The target is an ABM domain-containing protein from Actinomycetota.

Target sequence: MIVVAKPALLAKLTAKDGQRDALLSVIADLGMRNVSGETGTEVYVAHKDQNDENVVWFYEMYSDNDALAAHGGSDAMKDFGRATGDYMSSRAELIFLEPVCAKGLEL

Starting antibody Fv, with heavy (HC) and light (LC) chains each numbered sequentially: VH: QVQLVQSGAEVKKPGASVKVSCKASGYSFANSEMHWVRQAPGQGLEWMGWIIPIDATTNYAQKVQGRVTMTADTSTSTAYMDLRSLRSDDTAVYYCARMDYNGENTVWGQGTTVTVSS VL: DIVMTQTPLSLSVTPGQPASISCKSSQSFPNPDLLKLFYWYLQKPGQPPQLLIYEVSKRASGVPDRFSGSGSGTDFTLKISRVEAEDVGIYYCMQYRFDPFTFGQGTKVEIK

The predicted pose of the binder on its target:
């Protein structure tokens, strides 16, 4: 029996010069509130890039493709896009991933 | 080889709807943005919106917001663009285009002519 | 919206001669990561658009080396070192930095 891997992604968000902390404030408040009730959103972590002061990295992992689609297509994600958009210098880059092995996460 | 094959030409009356399909092959359909771009006769290119099939995320151009729905069926690798409440100025060739972030792997469909006339 | 303004809008070229097309963006692309989001397309008569140049200056697969792109900030240029008959069509610059992504008005290149 083949178990389908949980979908995951990296998202690179690039803030306007001097606006990464403001972007992170929206993420820490609205972003985390949006996912707090999403049982299918298993991992949702925002990171500062330590070399590029404008960059935030998200790592995300979902229980299945339906959970990913429910998150990505939600009205909450549209509201998040509007709330963060003025702080960003460009559209986000998304890199979709298939997890293979992990420590600290349940695959 | 990456290929996008679109549905055939449509003639519609004002107020009707049209649904254009775009069948993809040769790449990971689910993980790539699918864009829709139209071109009115004798005019330039106008972006209409995009969908990411795997997570159902969409973003629509403001000019067509409220009248357009973009969907994708990952089991058949087919994207759809449904445009409602058609007007004569919706007459155009409608293209689907697969675009990745840096544009290196960009491919366009052959286009679908939609004519809206009374 | 970012407005892309091309000049000239029409260009008639003797075969074998160079051609140059300018595209000005209403917003600056001030650093290398943002430059990755600038493109050139060619639409040959009766065909869909096809990618010529991505990331300002990188040629798409199968594009001859007579095509070159350059630019930064708000000013971008496409050059054709020797125009050939198959280069006829409408050339578009495009930005994909922000939704909505937008195209220039197009530059029609013809052989005279």
């Amino acid at each position: 029996m083949i178990v389908v891997a949980k979908p995951a992604l990296l998202a690179k968000l690039t803030a306007k010069d001097g606006q990464r902390d403001a972007l992170l404030s929206v993420i820490a408040d609205l972003g985390m509130r949006n996912v707090s009730g999403e049982t299918g959103t298993e991992v949702y972590v925002a990171h500062k890039d330590q070399n590029d002061e404008n960059v935030v990295w998200f790592y995300e992992m979902y229980s299945d493709n339906d959970a990913l689609a429910a998150h990505g297509g939600s009205d909450a994600m549209k509201d998040f896009g509007r709330a963060t958009g003025d702080y960003m210098s460009s559209r986000a880059e998304l890199i979709f991933l298939e997890p293979v092995c992990a420590k600290g996460l349940e695959l | 080889q990456v290929q996008l094959v679109q549905s055939g030409a449509e003639v519609k009356k004002p107020g009707a709807s049209v649904k254009v399909s775009c069948k993809a092959s040769g790449y990971s359909f689910a993980n790539s943005e699918m864009h829709w771009v139209r071109q009115a006769p004798g005019q330039g290119l106008e972006w209409m919106g995009w969908i990411i099939p795997i997570d159902a995320t969409t973003n629509y151009a403001q000019k067509v917001q409220g009248r357009v729905t973009m969907t994708a069926d990952t089991s058949t690798s087919t994207a759809y663009m449904d445009l409602r409440s058609l007007r004569s100025d919706d007459t155009a060739v409608y293209y689907c285009a697969r675009m990745d972030y840096n544009g290196e792997n960009t491919v366009w469909g052959q286009g679908t002519t939609v004519t809206v006339s009374s | 919206d970012i407005v892309m303004t091309q000049t000239p809008l029409s260009l008639s070229v003797t075969p074998g001669q160079p051609a140059s097309i300018s595209c000005k963006s209403s917003q600056s692309f001030p650093n290398p990561d943002l430059l990755k989001l600038f493109y050139w397309y060619l639409q040959k008569p009766g065909q869909p658009p096809q990618l010529l140049i991505y990331e300002v200056s990188k040629r798409a697969s199968g594009v001859p080396d007579r095509f070159s792109g350059s630019g930064s900030g708000t000013d971008f240029t496409l050059k054709i070192s020797r125009v050939e008959a198959e280069d006829v069509g409408i050339y578009y610059c495009m930005q994909y930095r922000f939704d909505p992504f937008t195209f220039g008005q197009g530059t029609k290149v013809e052989i005279k």

Nothing here is measured in a lab: every structure and every outcome is a computed prediction.

## Round 1

Problem: Take the starting design as the baseline. What happens with HC Y101F + LC L37P, in CDR-H3 and CDR-L1?

Solution: Predicted affinity is far lower. HC Y101 rests against target E93 and LC L37 grazes target S90, but the variant cannot be placed reliably. Proline may distort its loop, though either swap could be responsible.

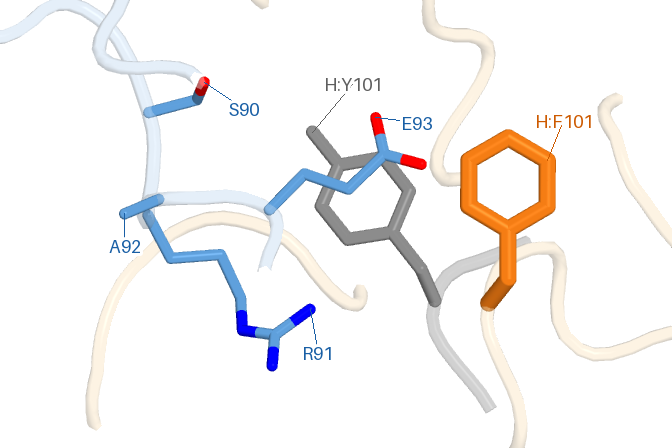
HC Y101F laid onto the baseline pose near target R91 and E93, with the old side chain gray, the new one orange and target residues blue. These views use one predicted model apiece and draw its polar contacts as dashes; a bond that most other predictions lack is treated as absent in the text.

## Round 2

Problem: How does HC I54V + HC Y101H fare, changing CDR-H2 and CDR-H3 together?

Solution: It ranks far lower. In the baseline, HC I54 lies against target N65, L68 and F96, and HC Y101 against target E93. The shorter valine may fill its space less well, but with paired swaps and no trustworthy pose, the cause stays open.

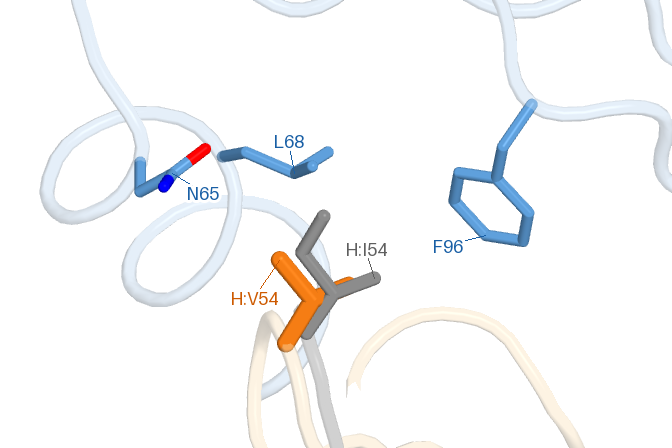
HC I54V laid onto the baseline pose near target N65, L68 and F96.

## Round 3

Problem: LC F98S trades a CDR-L3 ring for a small polar group. What do you expect?

Solution: The modelled interaction gets weaker. LC F98 covers the target loop at M88, S89 and S90. The variant's placement is uncertain, but serine probably cannot bury as much of that surface.

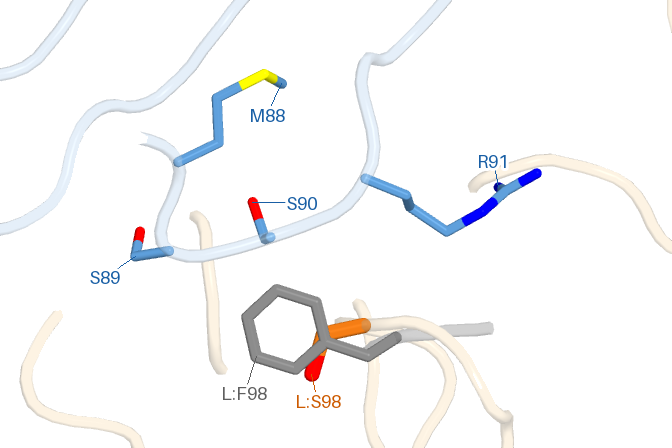
LC F98S beside target M88, S89, S90 and R91.

## Round 4

Problem: What does HC D55M do, replacing an acid in CDR-H2 with a flexible nonpolar chain?

Solution: Predicted affinity is far higher, and this becomes the baseline. Methionine keeps aspartate's contacts with target L68 and G72 and its backbone hydrogen bond to G73, while also reaching target F96. This hydrophobic patch plausibly suits it better than a charge. Nearby, HC A56 now meets target A69, and the HC T58 backbone hydrogen-bonds to target K78.

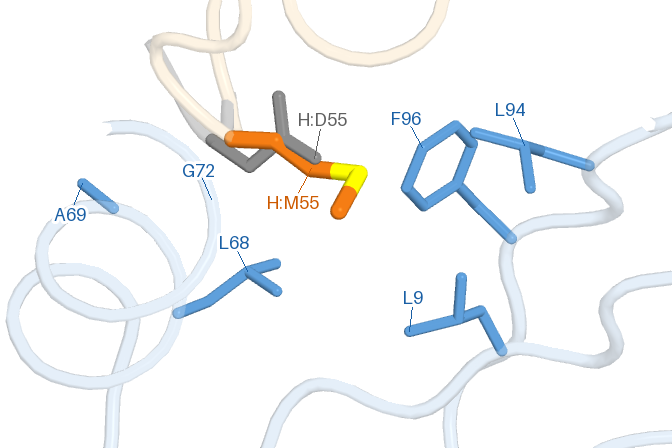
HC D55M among target L68, A69, G72 and F96.

## Round 5

Problem: Does HC N31T, in CDR-H1, move the ranking?

Solution: The ranking is about the same, and the swap is not kept. Both side chains lean on target F96, apparently equally well.

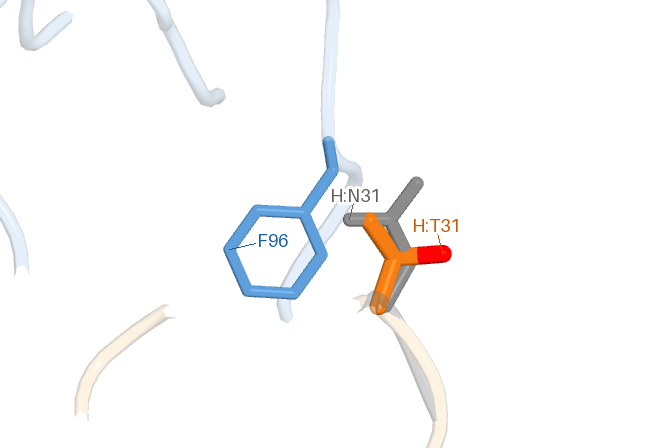
HC N31T beside target F96.

## Round 6

Problem: And what about HC N31T + HC T57M, which also alters CDR-H2?

Solution: The pair ranks higher, and both swaps join the baseline. HC T31 still touches target F96, while HC M57 exchanges threonine's hydrogen bond to the target G72 backbone for packing against that residue. Since HC N31T alone is neutral, methionine probably supplies the gain, perhaps by covering the helix surface that glycine leaves exposed.

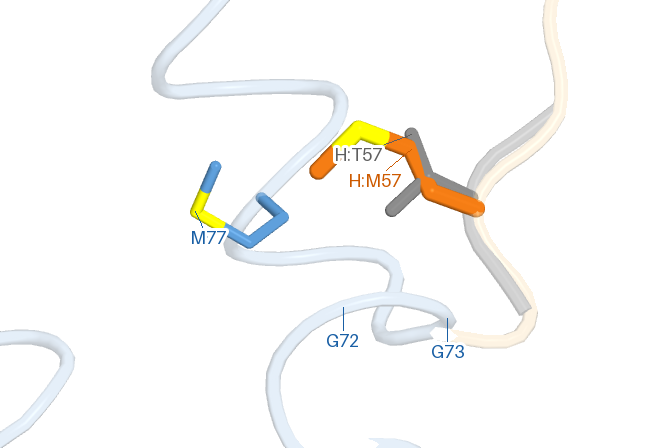
HC T57M near target G72, G73 and M77.

## Round 7

Problem: Where would you place HC M57F + LC R97Q, in CDR-H2 and CDR-L3?

Solution: Predicted affinity is lower. HC F57 reaches target M77 as well as G72. LC Q97 keeps the backbone pairing with target R91 and hydrogen-bonds to S90, but lacks arginine's packing on S90 and its bond to the S89 backbone. HC I54 also loses target N65, and LC Y96 its hydrogen bond to target R91. The losses seem to outweigh the gains, though neither swap is isolated.

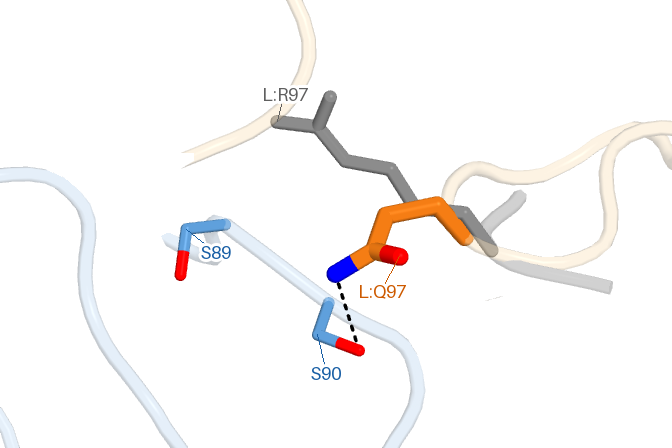
LC R97Q beside target S89 and S90.

## Round 8

Problem: HC E33R + LC F98Y reverses a charge in CDR-H1 and adds a hydroxyl in CDR-L3. Which way does it go?

Solution: The modelled interaction gets weaker. The salt bridge from HC E33 to target R91 gives way to neighbouring positive charges, and LC Y96 and LC F101 lose side-chain contacts with that arginine. Repulsion is the likely problem. It comes despite new hydrogen bonds from LC Y98 to the target M88 and S89 backbones, and a salt bridge from LC D99 to target R91.

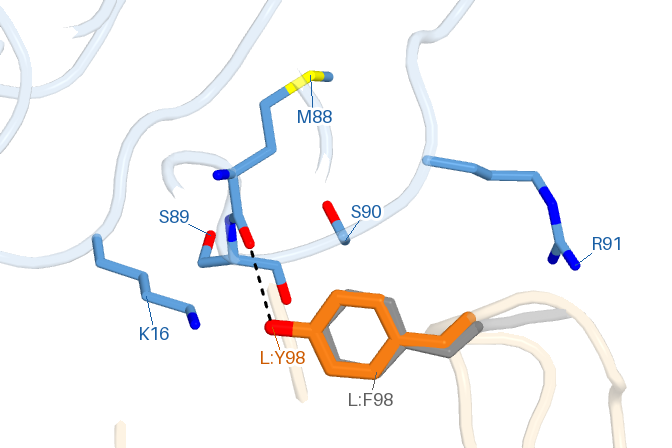
LC F98Y near target M88, S89, S90 and R91.

## Round 9

Problem: What follows from HC T31L + HC T58D, in CDR-H1 and CDR-H2?

Solution: Predicted affinity hardly moves, so the baseline stays. Leucine meets target F96 as threonine does. HC D58 keeps the backbone bond to target K78 and turns a side-chain hydrogen bond into a salt bridge. The cost of pulling water off the charges may cancel their attraction.

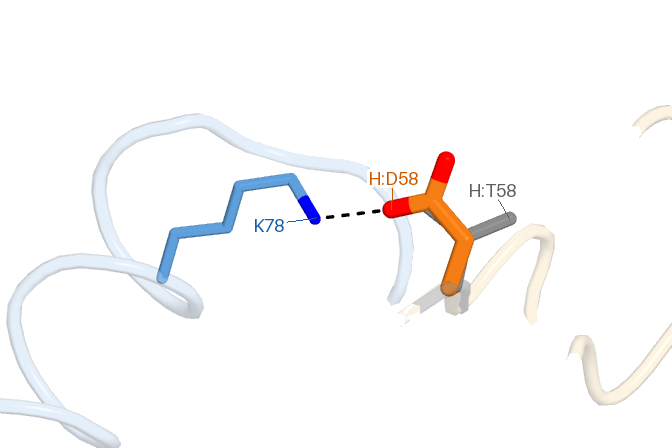
HC T58D beside target K78.

## Round 10

Problem: HC Y101K + LC Y96S removes a tyrosine from each CDR3. How does the design respond?

Solution: The modelled interaction gets stronger, and both swaps are carried forward. HC K101 forms a salt bridge with target E93, where tyrosine only packs. LC S96 gives up tyrosine's hydrogen bond and most contact with target R91, while LC D99 now packs against that arginine and pairs with its charge. Better charge matching may explain the result, but the credit belongs to the pair.

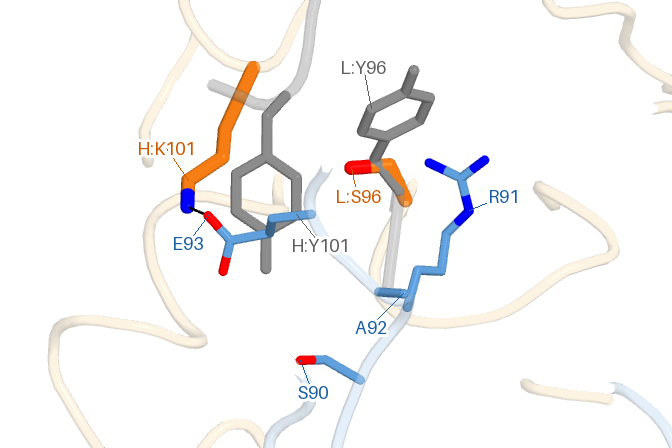
HC Y101K + LC Y96S near target R91 and E93.

## Round 11

Problem: What if HC A56V + LC R97S enlarges a CDR-H2 residue and shrinks one in CDR-L3?

Solution: The variant ranks far lower. Valine, like alanine, contacts target A69. LC S97 retains the backbone pairing with target R91 but loses S89 and S90, and LC D99 stops packing against target R91. Serine is probably too short here, although crowding by valine cannot be excluded.

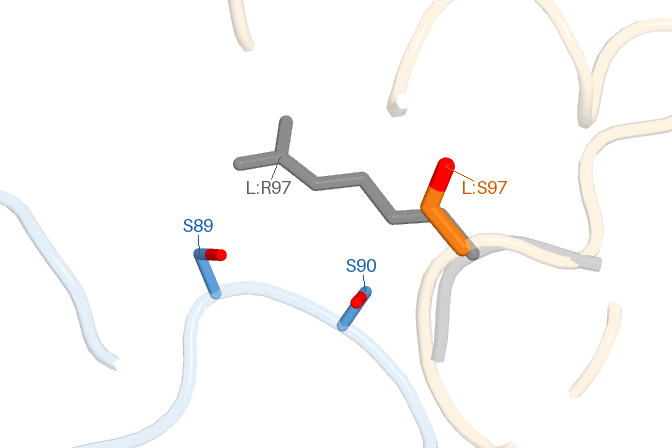
LC R97S beside target S89 and S90.

## Round 12

Problem: HC I52F + LC L34R puts larger side chains in CDR-H2 and CDR-L1. What is your guess?

Solution: Predicted affinity is far lower. HC F52 keeps target F96 and adds L94. LC R34 hydrogen-bonds to target S89 and S90, which leucine only brushes. These added contacts do not explain the drop.

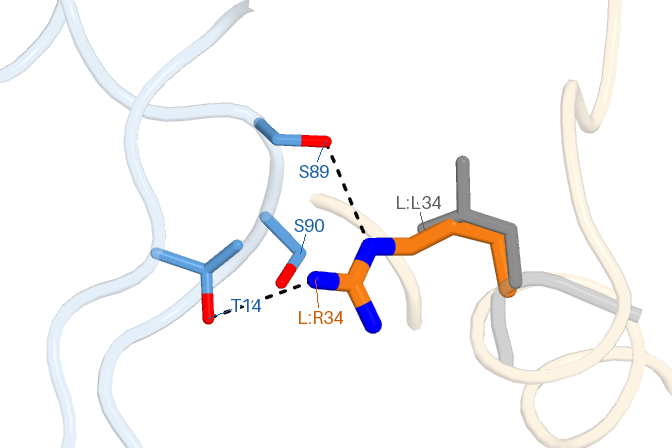
LC L34R near target T14, S89 and S90.

## Round 13

Problem: How does LC R97Y, on its own in CDR-L3, compare with the baseline?

Solution: It ranks lower. Tyrosine only skims target S90 and R91, losing arginine's hydrogen bonds to the S89 and R91 backbones. LC F98 also slips off target S90, though LC P30 gains target S89. This single swap suggests that arginine's reach and hydrogen-bond donors suit the loop better than a rigid ring.

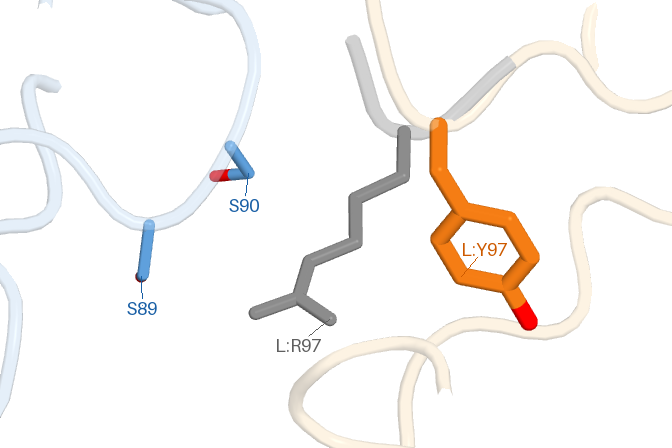
LC R97Y beside target S89 and S90.

## Round 14

Problem: What comes of LC R97M + LC D99P, both in CDR-L3?

Solution: The modelled interaction gets much weaker. Of arginine's contacts, methionine preserves only the backbone pairing with target R91. Proline loses aspartate's packing and salt bridge with that same residue, and a new backbone bond to it from LC S96 does not compensate. Lost polar contacts and a stiffened loop may both contribute.

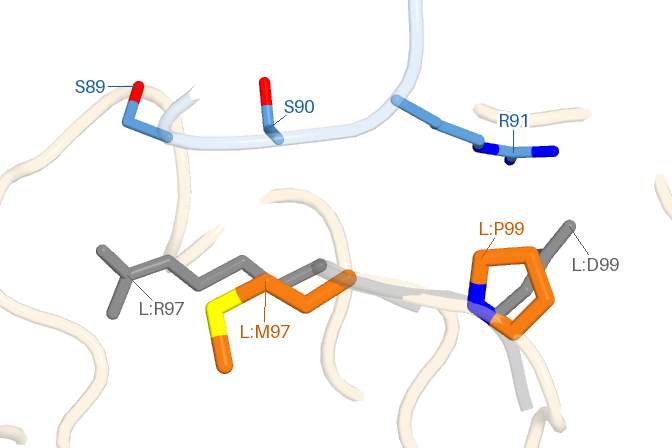
LC R97M + LC D99P near target S89, S90 and R91.

## Round 15

Problem: HC T31Q + LC S96N brings amides into CDR-H1 and CDR-L3. Where does it land?

Solution: It ranks about level with the baseline, which stays. Glutamine takes over threonine's contact with target F96, and asparagine, like serine, scarcely reaches target R91.

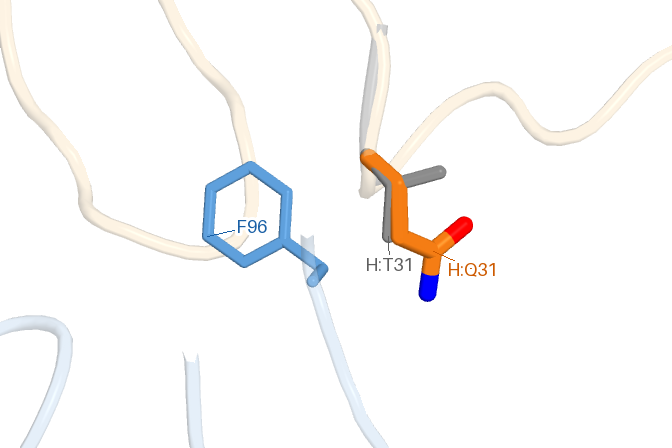
HC T31Q beside target F96.

## Round 16

Problem: What is the effect of HC T31I + LC L37K, one swap in each CDR1?

Solution: Predicted affinity is essentially unchanged, and neither swap is kept. Isoleucine maintains the contact with target F96. LC L37 grazes target S90 and lysine instead grazes target E93, probably too lightly to matter.

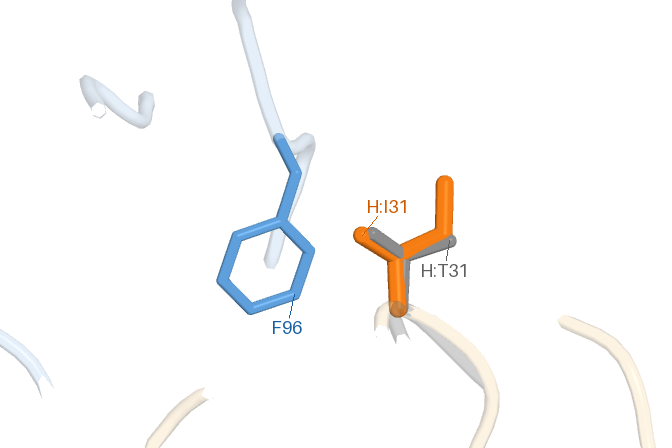
HC T31I beside target F96.

## What this target wants

The best design carries HC N31T + HC D55M + HC T57M + HC Y101K + LC Y96S. It ranks far higher than the start, with a confidently predicted interface.

Its sequence: VH: QVQLVQSGAEVKKPGASVKVSCKASGYSFATSEMHWVRQAPGQGLEWMGWIIPIMAMTNYAQKVQGRVTMTADTSTSTAYMDLRSLRSDDTAVYYCARMDKNGENTVWGQGTTVTVSS VL: DIVMTQTPLSLSVTPGQPASISCKSSQSFPNPDLLKLFYWYLQKPGQPPQLLIYEVSKRASGVPDRFSGSGSGTDFTLKISRVEAEDVGIYYCMQSRFDPFTFGQGTKVEIK

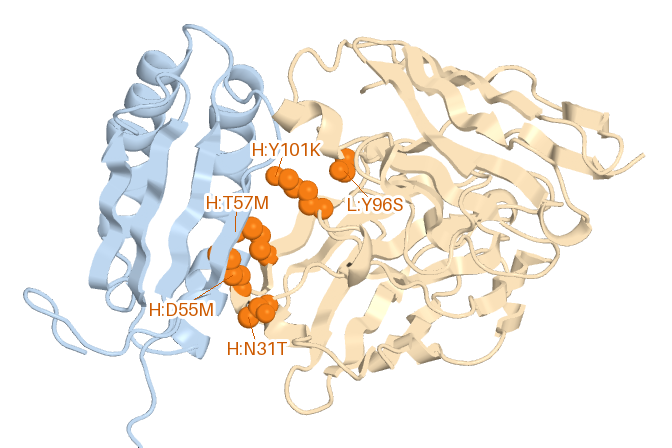
The whole final complex, with the target pale blue, the binder pale orange and side chains that differ from the start as orange spheres.

Over the target's helical surface and neighbouring F96, the predictions favor a nonpolar CDR-H2: HC I52, I54, M55, A56 and M57. The clearest evidence is for methionine over aspartate at HC 55.

Along the target's M88 to E93 stretch, they favor matched charges and hydrogen bonds. HC E33 and LC D99 pair with target R91, and HC K101, introduced together with the small LC S96, pairs with target E93. LC R97 bonds to the loop's backbone, while the LC F98 ring covers its surface. Elsewhere, HC 31 tolerates every side chain tried.

The predictions argue against replacing LC R97 or shrinking LC F98 to serine. Less certainly, because these swaps come in pairs, they disfavor a positive charge at HC 33, proline in the light-chain loops, and extra bulk at HC 52 or LC 34. An added contact alone does not guarantee higher predicted affinity.